# Substitutions in a nanobody designed against yeast YCH1

YCH1 is a CDC25-like phosphatase from Saccharomyces cerevisiae. The site considered here is built from helices, loops and part of a strand, and it mixes nonpolar side chains with polar and positively charged ones.

Target sequence: MDSYSITNVKYLDPTELHRWMQEGHTTTLREPFQVVDVRGSDYMGGHIKDGWHYAYSRLKQDPEYLRELKHRLLEKQADGRGALNVIFHCMLSQQRGPSAAMLLLRSLDTAELSRCRLWVLRGGFSRWQSVYGDDESVTAGYLPDLWR

Starting nanobody (VHH) sequence: EVQLVESGGGLVQPGGSLTLSCAASGSISSFLLMAWYRQAPGKKRELVAEIFWDDDTYYMDSVKGRFTISRDNAKNSVYLQMNSLRAEDTAVYYCAAYVVDDDFDVDSHWGQGTLVTVSS

This is the structural model for those sequences.
């Protein structure tokens, strides 16, 4: 299997990410993780707590912005144990989320590939907020009226 | 379900050109991405080129500048223009499509492949 293929990107259920957030690490390997929210103008109405906001359109159009995200992730990986688990999402995780994961994957050299594990949050923020929107321990800035 | 049919493979001399085509049975505008892979005898299958729903593209290093992936949503087709062909490009070329399904899983769909032989 080609290490730069989309098959190198896994999907993560909201319930599992919630568990990682409660425990502070991934379940099996006890590794660090980082949520990267790639929504653009549809970012309003809440976000996953401690997530970084890197709009997909800018990641695609601006090589310096993609390099910034990559550098920041690799610094966090170096400060932690094991690989960094990076979880991309957009509103629905059907297009922008997986596309952003692929942009990052393609930017990693072979040595860097072992430092990151790439995920897409299944169902995006839409599914996340439907389950965890009211939970202030994992969702920040939630405006439930925008989701009715 | 999604069916992919490749065509355009054949025998070509070094330095020559070929255009591969991949016709899809469904609307490709809804796919996450489409890609060309290749597999030479005794080698692992490798990604050659990808084109995303927003026309962003990716190429493996050895084909950059020689190969161009494109798509035509009206014809539900993806193309691989291959120029300046070399012996190491000899392989079976596979069209693949990646679609996010209703459960938000990525499903892959594959054609049966088309043989490209670059030989004098």

Residues are numbered sequentially along each chain, not by an antibody scheme. On the target, helices supply I6, T7, Y56, K60, R96, P98, S99, M102, L103, R106 and R127. Y11 lies in a strand, and S93, Q94, Q95 and R122 lie in loops. The nanobody meets this surface with its binding loops, CDR1, CDR2 and CDR3.

All structures and binding outcomes described here come from computation, and none has been measured. Each candidate adds a substitution to the best design so far and is compared with that design.

## F52D

F52D, in CDR2, leaves predicted binding essentially unchanged, so the starting design stays. The phenylalanine rests against target S99 and M102, whereas the aspartate only grazes target Y56 and S99. Elsewhere, binder S29 and F31 gain backbone hydrogen bonds to target Q95, and binder D56 gains a salt bridge to target K60. Binder L32 and F104 lose their packing against target Q95 and R127, respectively. The gains may offset the losses.

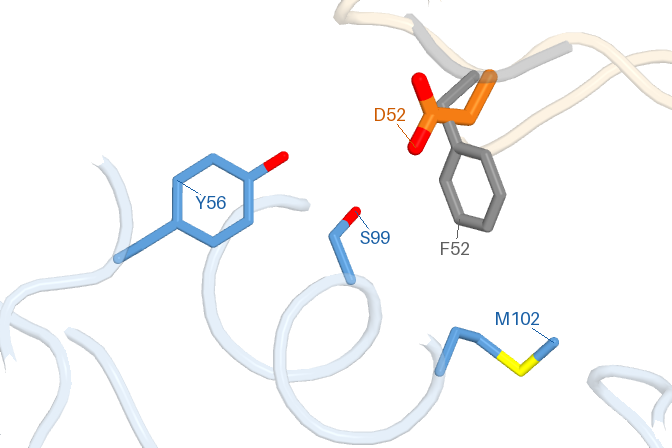
F52D beside target Y56, S99 and M102, with the old side chain in gray, the new one in orange and target residues in blue. Each close-up shows one of several predicted models, with close polar atoms joined by dashes; the discussion ignores those that don't recur across predictions.

## F104G

Predicted binding is stronger with F104G, in CDR3, and the substitution is carried forward. The phenylalanine lies against target Q94, R122, G123 and R127. Glycine gives up that packing and makes a backbone hydrogen bond to target R122, while binder D103 loses its own.

Binder V100 now reaches target Y11, and binder S29 and F31 form backbone hydrogen bonds to target Q95. A small, flexible residue may let the loops settle more closely against the site.

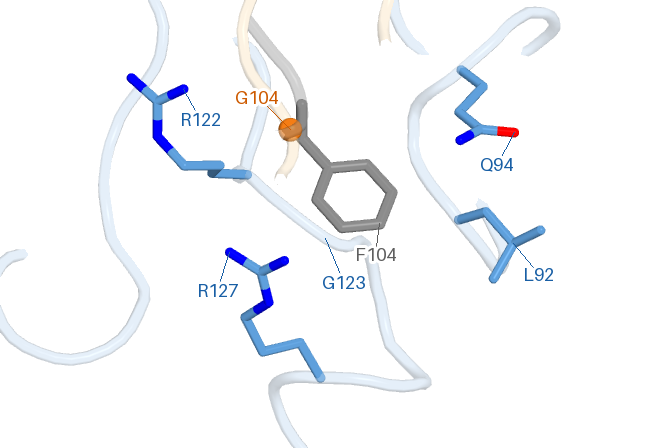
Binder position 104 before and after F104G, among target L92, Q94, R122, G123 and R127.

## Y58H

The CDR2 candidate Y58H ranks better and becomes the best design so far. Tyrosine and histidine both lie against target R106, and no other contact changes, so the contacts do not explain the gain. The smaller polar ring may simply fit more comfortably beside the arginine.

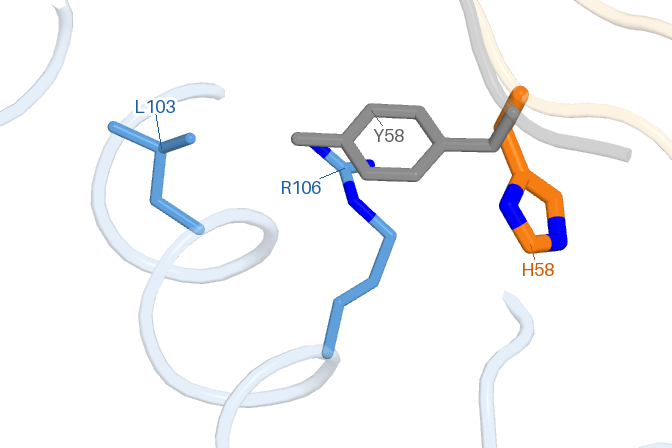
Y58H with target L103 and R106.

## V100I

V100I, in CDR3, ranks about level with the best design so far and is not kept. Valine already touches target Y11 and Q94. Isoleucine, a carbon larger, keeps both, reaches target P98 and adds a backbone hydrogen bond to target Q94. These extra contacts bring no evident advantage.

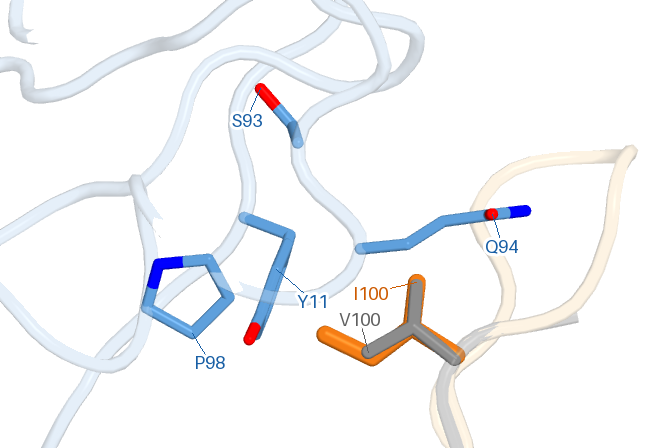
V100I amid target Y11, S93, Q94 and P98.

## F31N

With F31N, in CDR1, predicted binding is reduced, and phenylalanine stays. Either residue makes the backbone hydrogen bond to target Q95, and binder V100 even gains one to target Q94. Nothing in these contacts accounts for the loss. One possibility is that the aromatic ring helps hold CDR1 in shape.

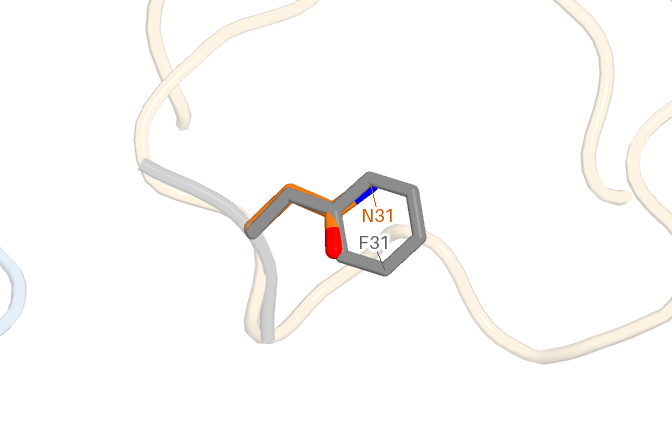
F31N, with no target residue near enough to be drawn.

## S30N

The calculation is indifferent to S30N, also in CDR1, so serine is retained. Both small polar side chains make only glancing contact with target Q95, and the rest of the interface is undisturbed. The added amide apparently finds no useful partner.

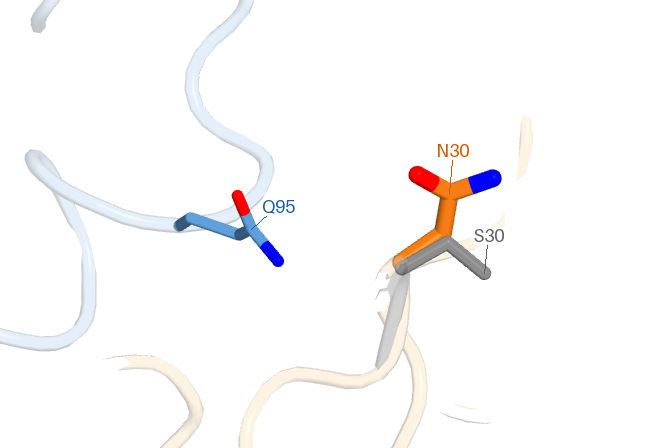
S30N next to target Q95.

## M34I

M34I leaves predicted binding about where it is, and the candidate is set aside. Neither methionine nor isoleucine at this CDR1 position stays in contact with the target. Exchanging one hydrophobic side chain for another here probably alters little of the surface that YCH1 meets.

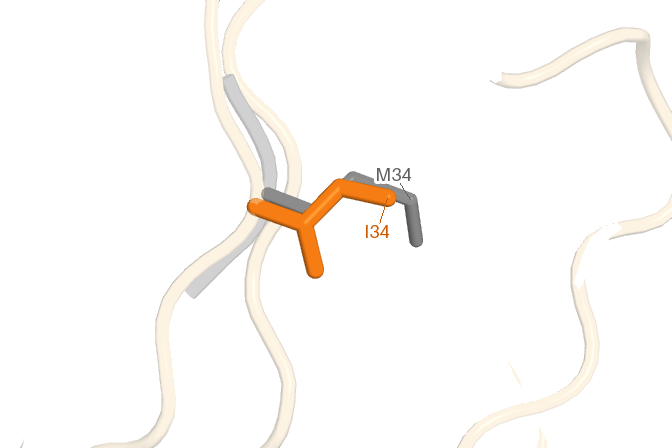
M34I, with no target residue within drawing distance.

## W53L

Predicted binding is much weaker with W53L, in CDR2, and the substitution is dropped. Tryptophan spreads its broad ring against target Y56, Q95 and R96 and hydrogen bonds to target S99. Leucine engages only Q95, through packing and a backbone hydrogen bond.

The nanobody also shifts on the target. Backbone hydrogen bonds are lost from binder S29 and F31 to target Q95, and from binder D54 to target K60. In the new position, binder Y37 touches target M1, binder F52 touches target I6, and binder D54 hydrogen bonds to target S99. These contacts seem to be a poor replacement for the anchoring that tryptophan provides.

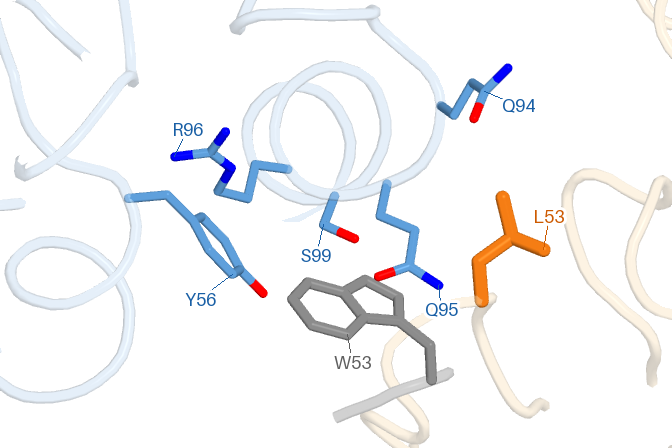
W53L surrounded by target Y56, Q94, Q95, R96 and S99.

## W53D

W53D is strongly disfavored by the calculation, and tryptophan remains. The candidate cannot be placed reliably on the target, so no new contacts can be described. A short, charged aspartate presumably cannot cover target Y56, Q95 and R96 as the ring does, and its side chain cannot donate a hydrogen bond to target S99.

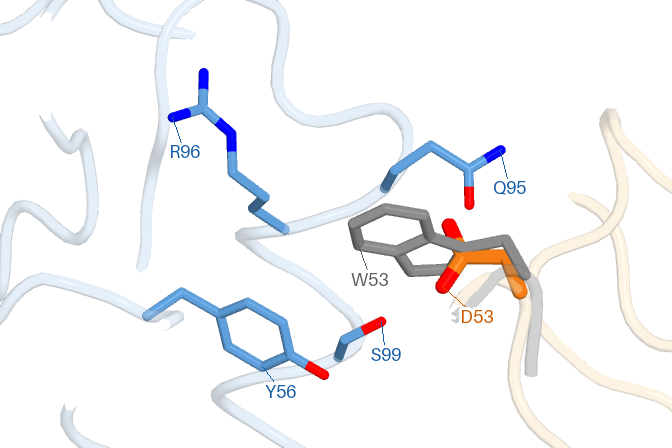
W53D with target Y56, Q95, R96 and S99.

## D103S

In CDR3, D103S is expected neither to help nor to hurt, and it is not adopted. The aspartate only brushes target R122 and R127, so its charge probably contributes little. Serine makes a backbone hydrogen bond to target R127, and binder V100 gains one to target Q94, while binder E50 loses its salt bridge to target R106.

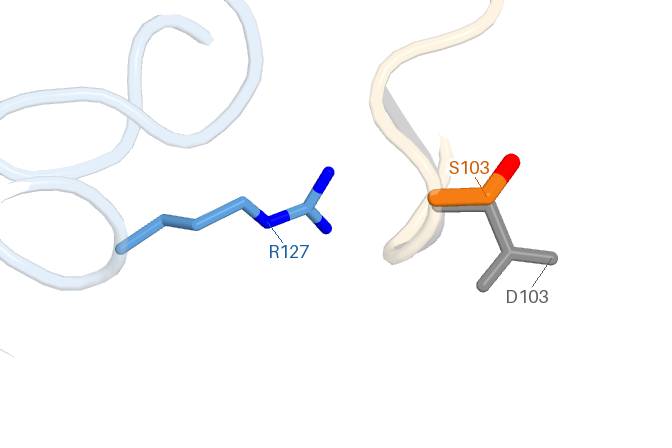
D103S near target R127.

## D103M

Predicted binding is about the same with D103M, and aspartate stays. Methionine replaces the faint contacts to target R122 and R127 with a backbone hydrogen bond to R127, and binder V100 again gains one to target Q94. Acidic, small polar and hydrophobic residues rank alike here, which suggests that this side chain matters little.

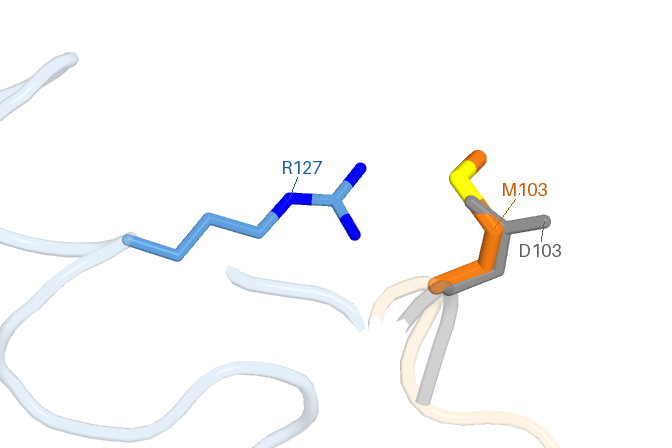
D103M alongside target R127.

## V106L

V106L, in CDR3, improves predicted binding and joins F104G and Y58H in the best design so far. Valine and leucine both sit against target Y11, and with leucine present, binder Y98 also meets target T7. The longer hydrophobic side chain may fit the tyrosine ring better and help seat CDR3 on the target's N-terminal segment.

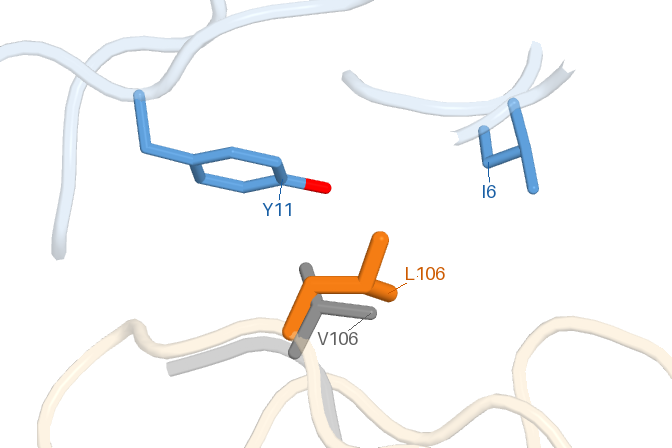
V106L with target I6 and Y11.

## F52E

The CDR2 candidate F52E ranks far worse and is discarded. Glutamate trades the phenylalanine's contact with target M102 for a hydrogen bond to target S99 and a salt bridge to target R106, and binder L33 picks up the M102 contact. Binder D56 loses its salt bridge to target R106, binder D54 its backbone hydrogen bond to target K60, and binder V100 its packing against target Y11.

Since F52D is tolerated, although in the starting design, replacing the ring with a negative charge is not a sufficient explanation. The longer glutamate may compete for R106 and disturb the surrounding contacts.

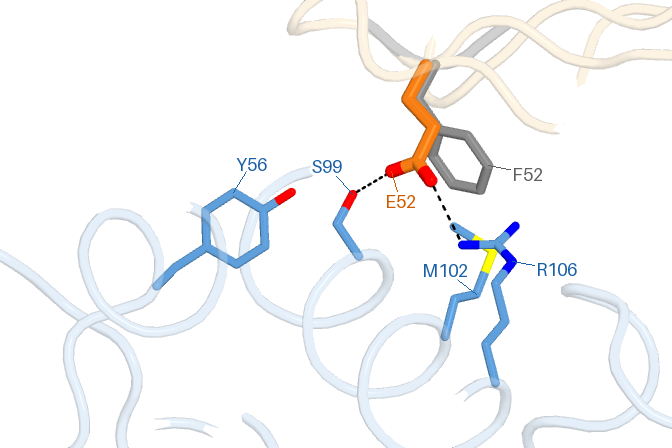
F52E among target Y56, S99, M102 and R106.

## E50D

E50D, in CDR2, makes no appreciable difference to predicted binding, so glutamate is kept. The shorter acid still forms the salt bridge to target R106. That arginine loses its salt bridge with binder D56 and its hydrogen bond with binder H58, and binder L33 parts from target I6. The network around R106 appears to tolerate some rearrangement.

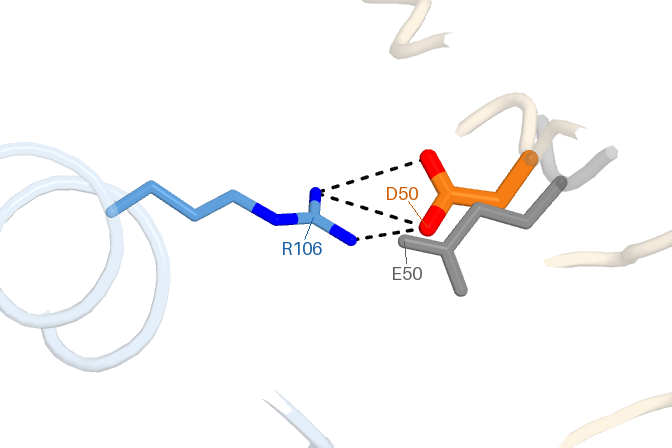
E50D beside target R106.

## H58Q

H58Q ranks on a par with the best design so far, which keeps its histidine. Glutamine still lies against target R106 but lacks the hydrogen bond that histidine makes to it in this design. Binder E50 also loses its salt bridge to that arginine, while binder L47 gains contact with target M1. An aromatic ring does not seem necessary at this CDR2 position.

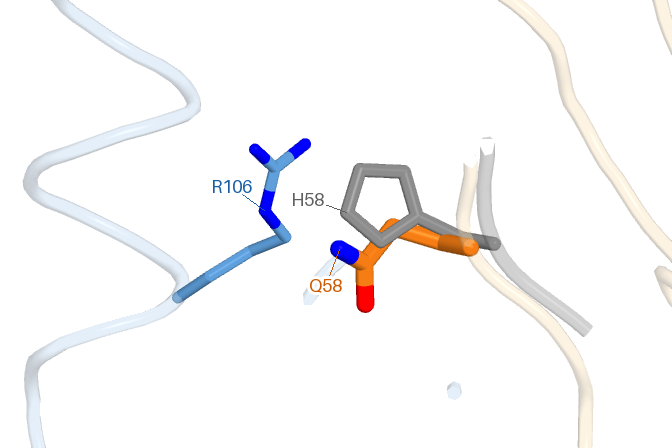
H58Q next to target R106.

## W53S

W53S is expected to hurt binding greatly and is not carried forward. Serine hydrogen bonds to target Q95, but the tryptophan's packing against target Y56, Q95 and R96 is gone, as is its hydrogen bond to S99. Binder S29 and F31 lose their backbone hydrogen bonds to target Q95, and binder L32 loses its packing there. As with leucine, this suggests that the large ring in CDR2 also helps position CDR1.

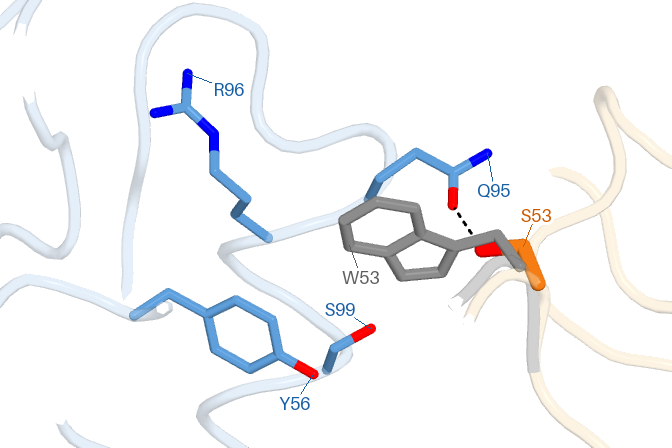
W53S amid target Y56, Q95, R96 and S99.

## W53Y

Predicted binding is weaker with W53Y, so tryptophan stays. Tyrosine preserves the packing against target Q95 and R96 but misses target Y56 and the hydrogen bond to S99. Binder E50 loses its salt bridge to target R106, and binder D101 and D102 lose their hydrogen bonds to target Q94. The penalty is milder than for leucine, aspartate or serine, so a smaller aromatic ring probably does part of the job.

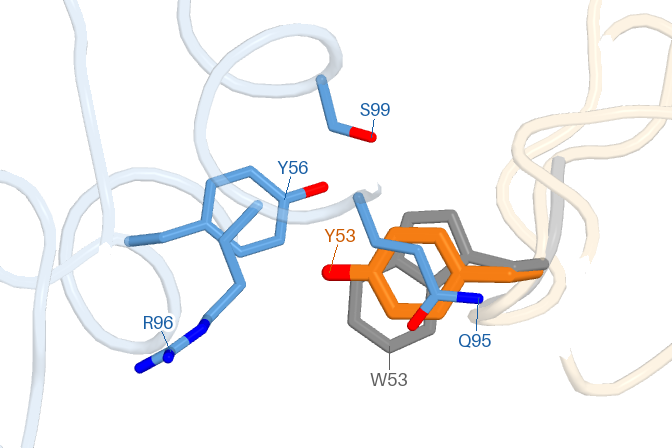
W53Y beside target Y56, Q95, R96 and S99.

## F104G/Y58H/V106L

The best design overall carries F104G/Y58H/V106L. It ranks far better than the starting nanobody, and its interface is predicted with confidence.

Final sequence: EVQLVESGGGLVQPGGSLTLSCAASGSISSFLLMAWYRQAPGKKRELVAEIFWDDDTHYMDSVKGRFTISRDNAKNSVYLQMNSLRAEDTAVYYCAAYVVDDDGDLDSHWGQGTLVTVSS

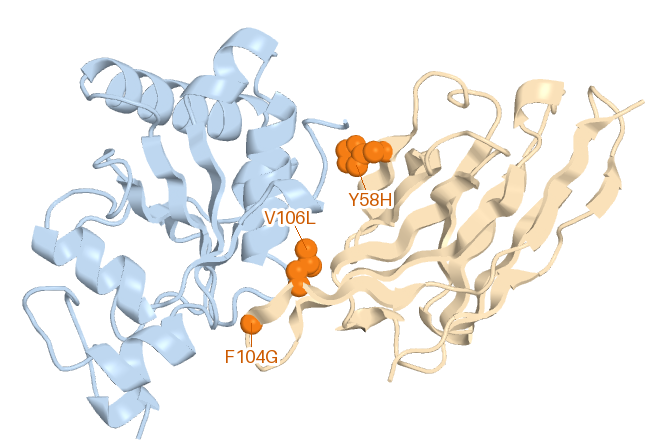
The whole final complex, with the target in pale blue, the binder in pale orange and the side chains that differ from the start as orange spheres.

## What the predictions favor against YCH1

The clearest preference is for tryptophan at binder position 53, where a broad aromatic ring covers target Y56, Q95 and R96 and hydrogen bonds to S99. Around it, acidic CDR2 residues meet the target's positive charges: binder D54 pairs with target K60, and binder E50 and D56 pair with target R106. Either acid serves at binder position 50. At position 58, histidine is favored over tyrosine, and glutamine does about as well as histidine.

In CDR3, the predictions favor glycine at 104, bonded through the backbone to target R122, and leucine at 106, against target Y11. Binder D105 adds a salt bridge to target R122, binder Y98 covers target I6 and T7, and binder residues 100 to 102 engage target Q94. CDR1 holds target Q95 through backbone hydrogen bonds from residues 29 to 31, while binder L32 and L33 meet target I6.

The binder substitutions to avoid, by these predictions, are smaller residues at 53, asparagine in place of F31, and glutamate in place of F52, whose ring lies on target M102. Those tried at binder positions 30, 34, 100 and 103 change little. An added contact alone is a poor guide at this site, so each substitution is best judged by its modelled effect on the whole interface.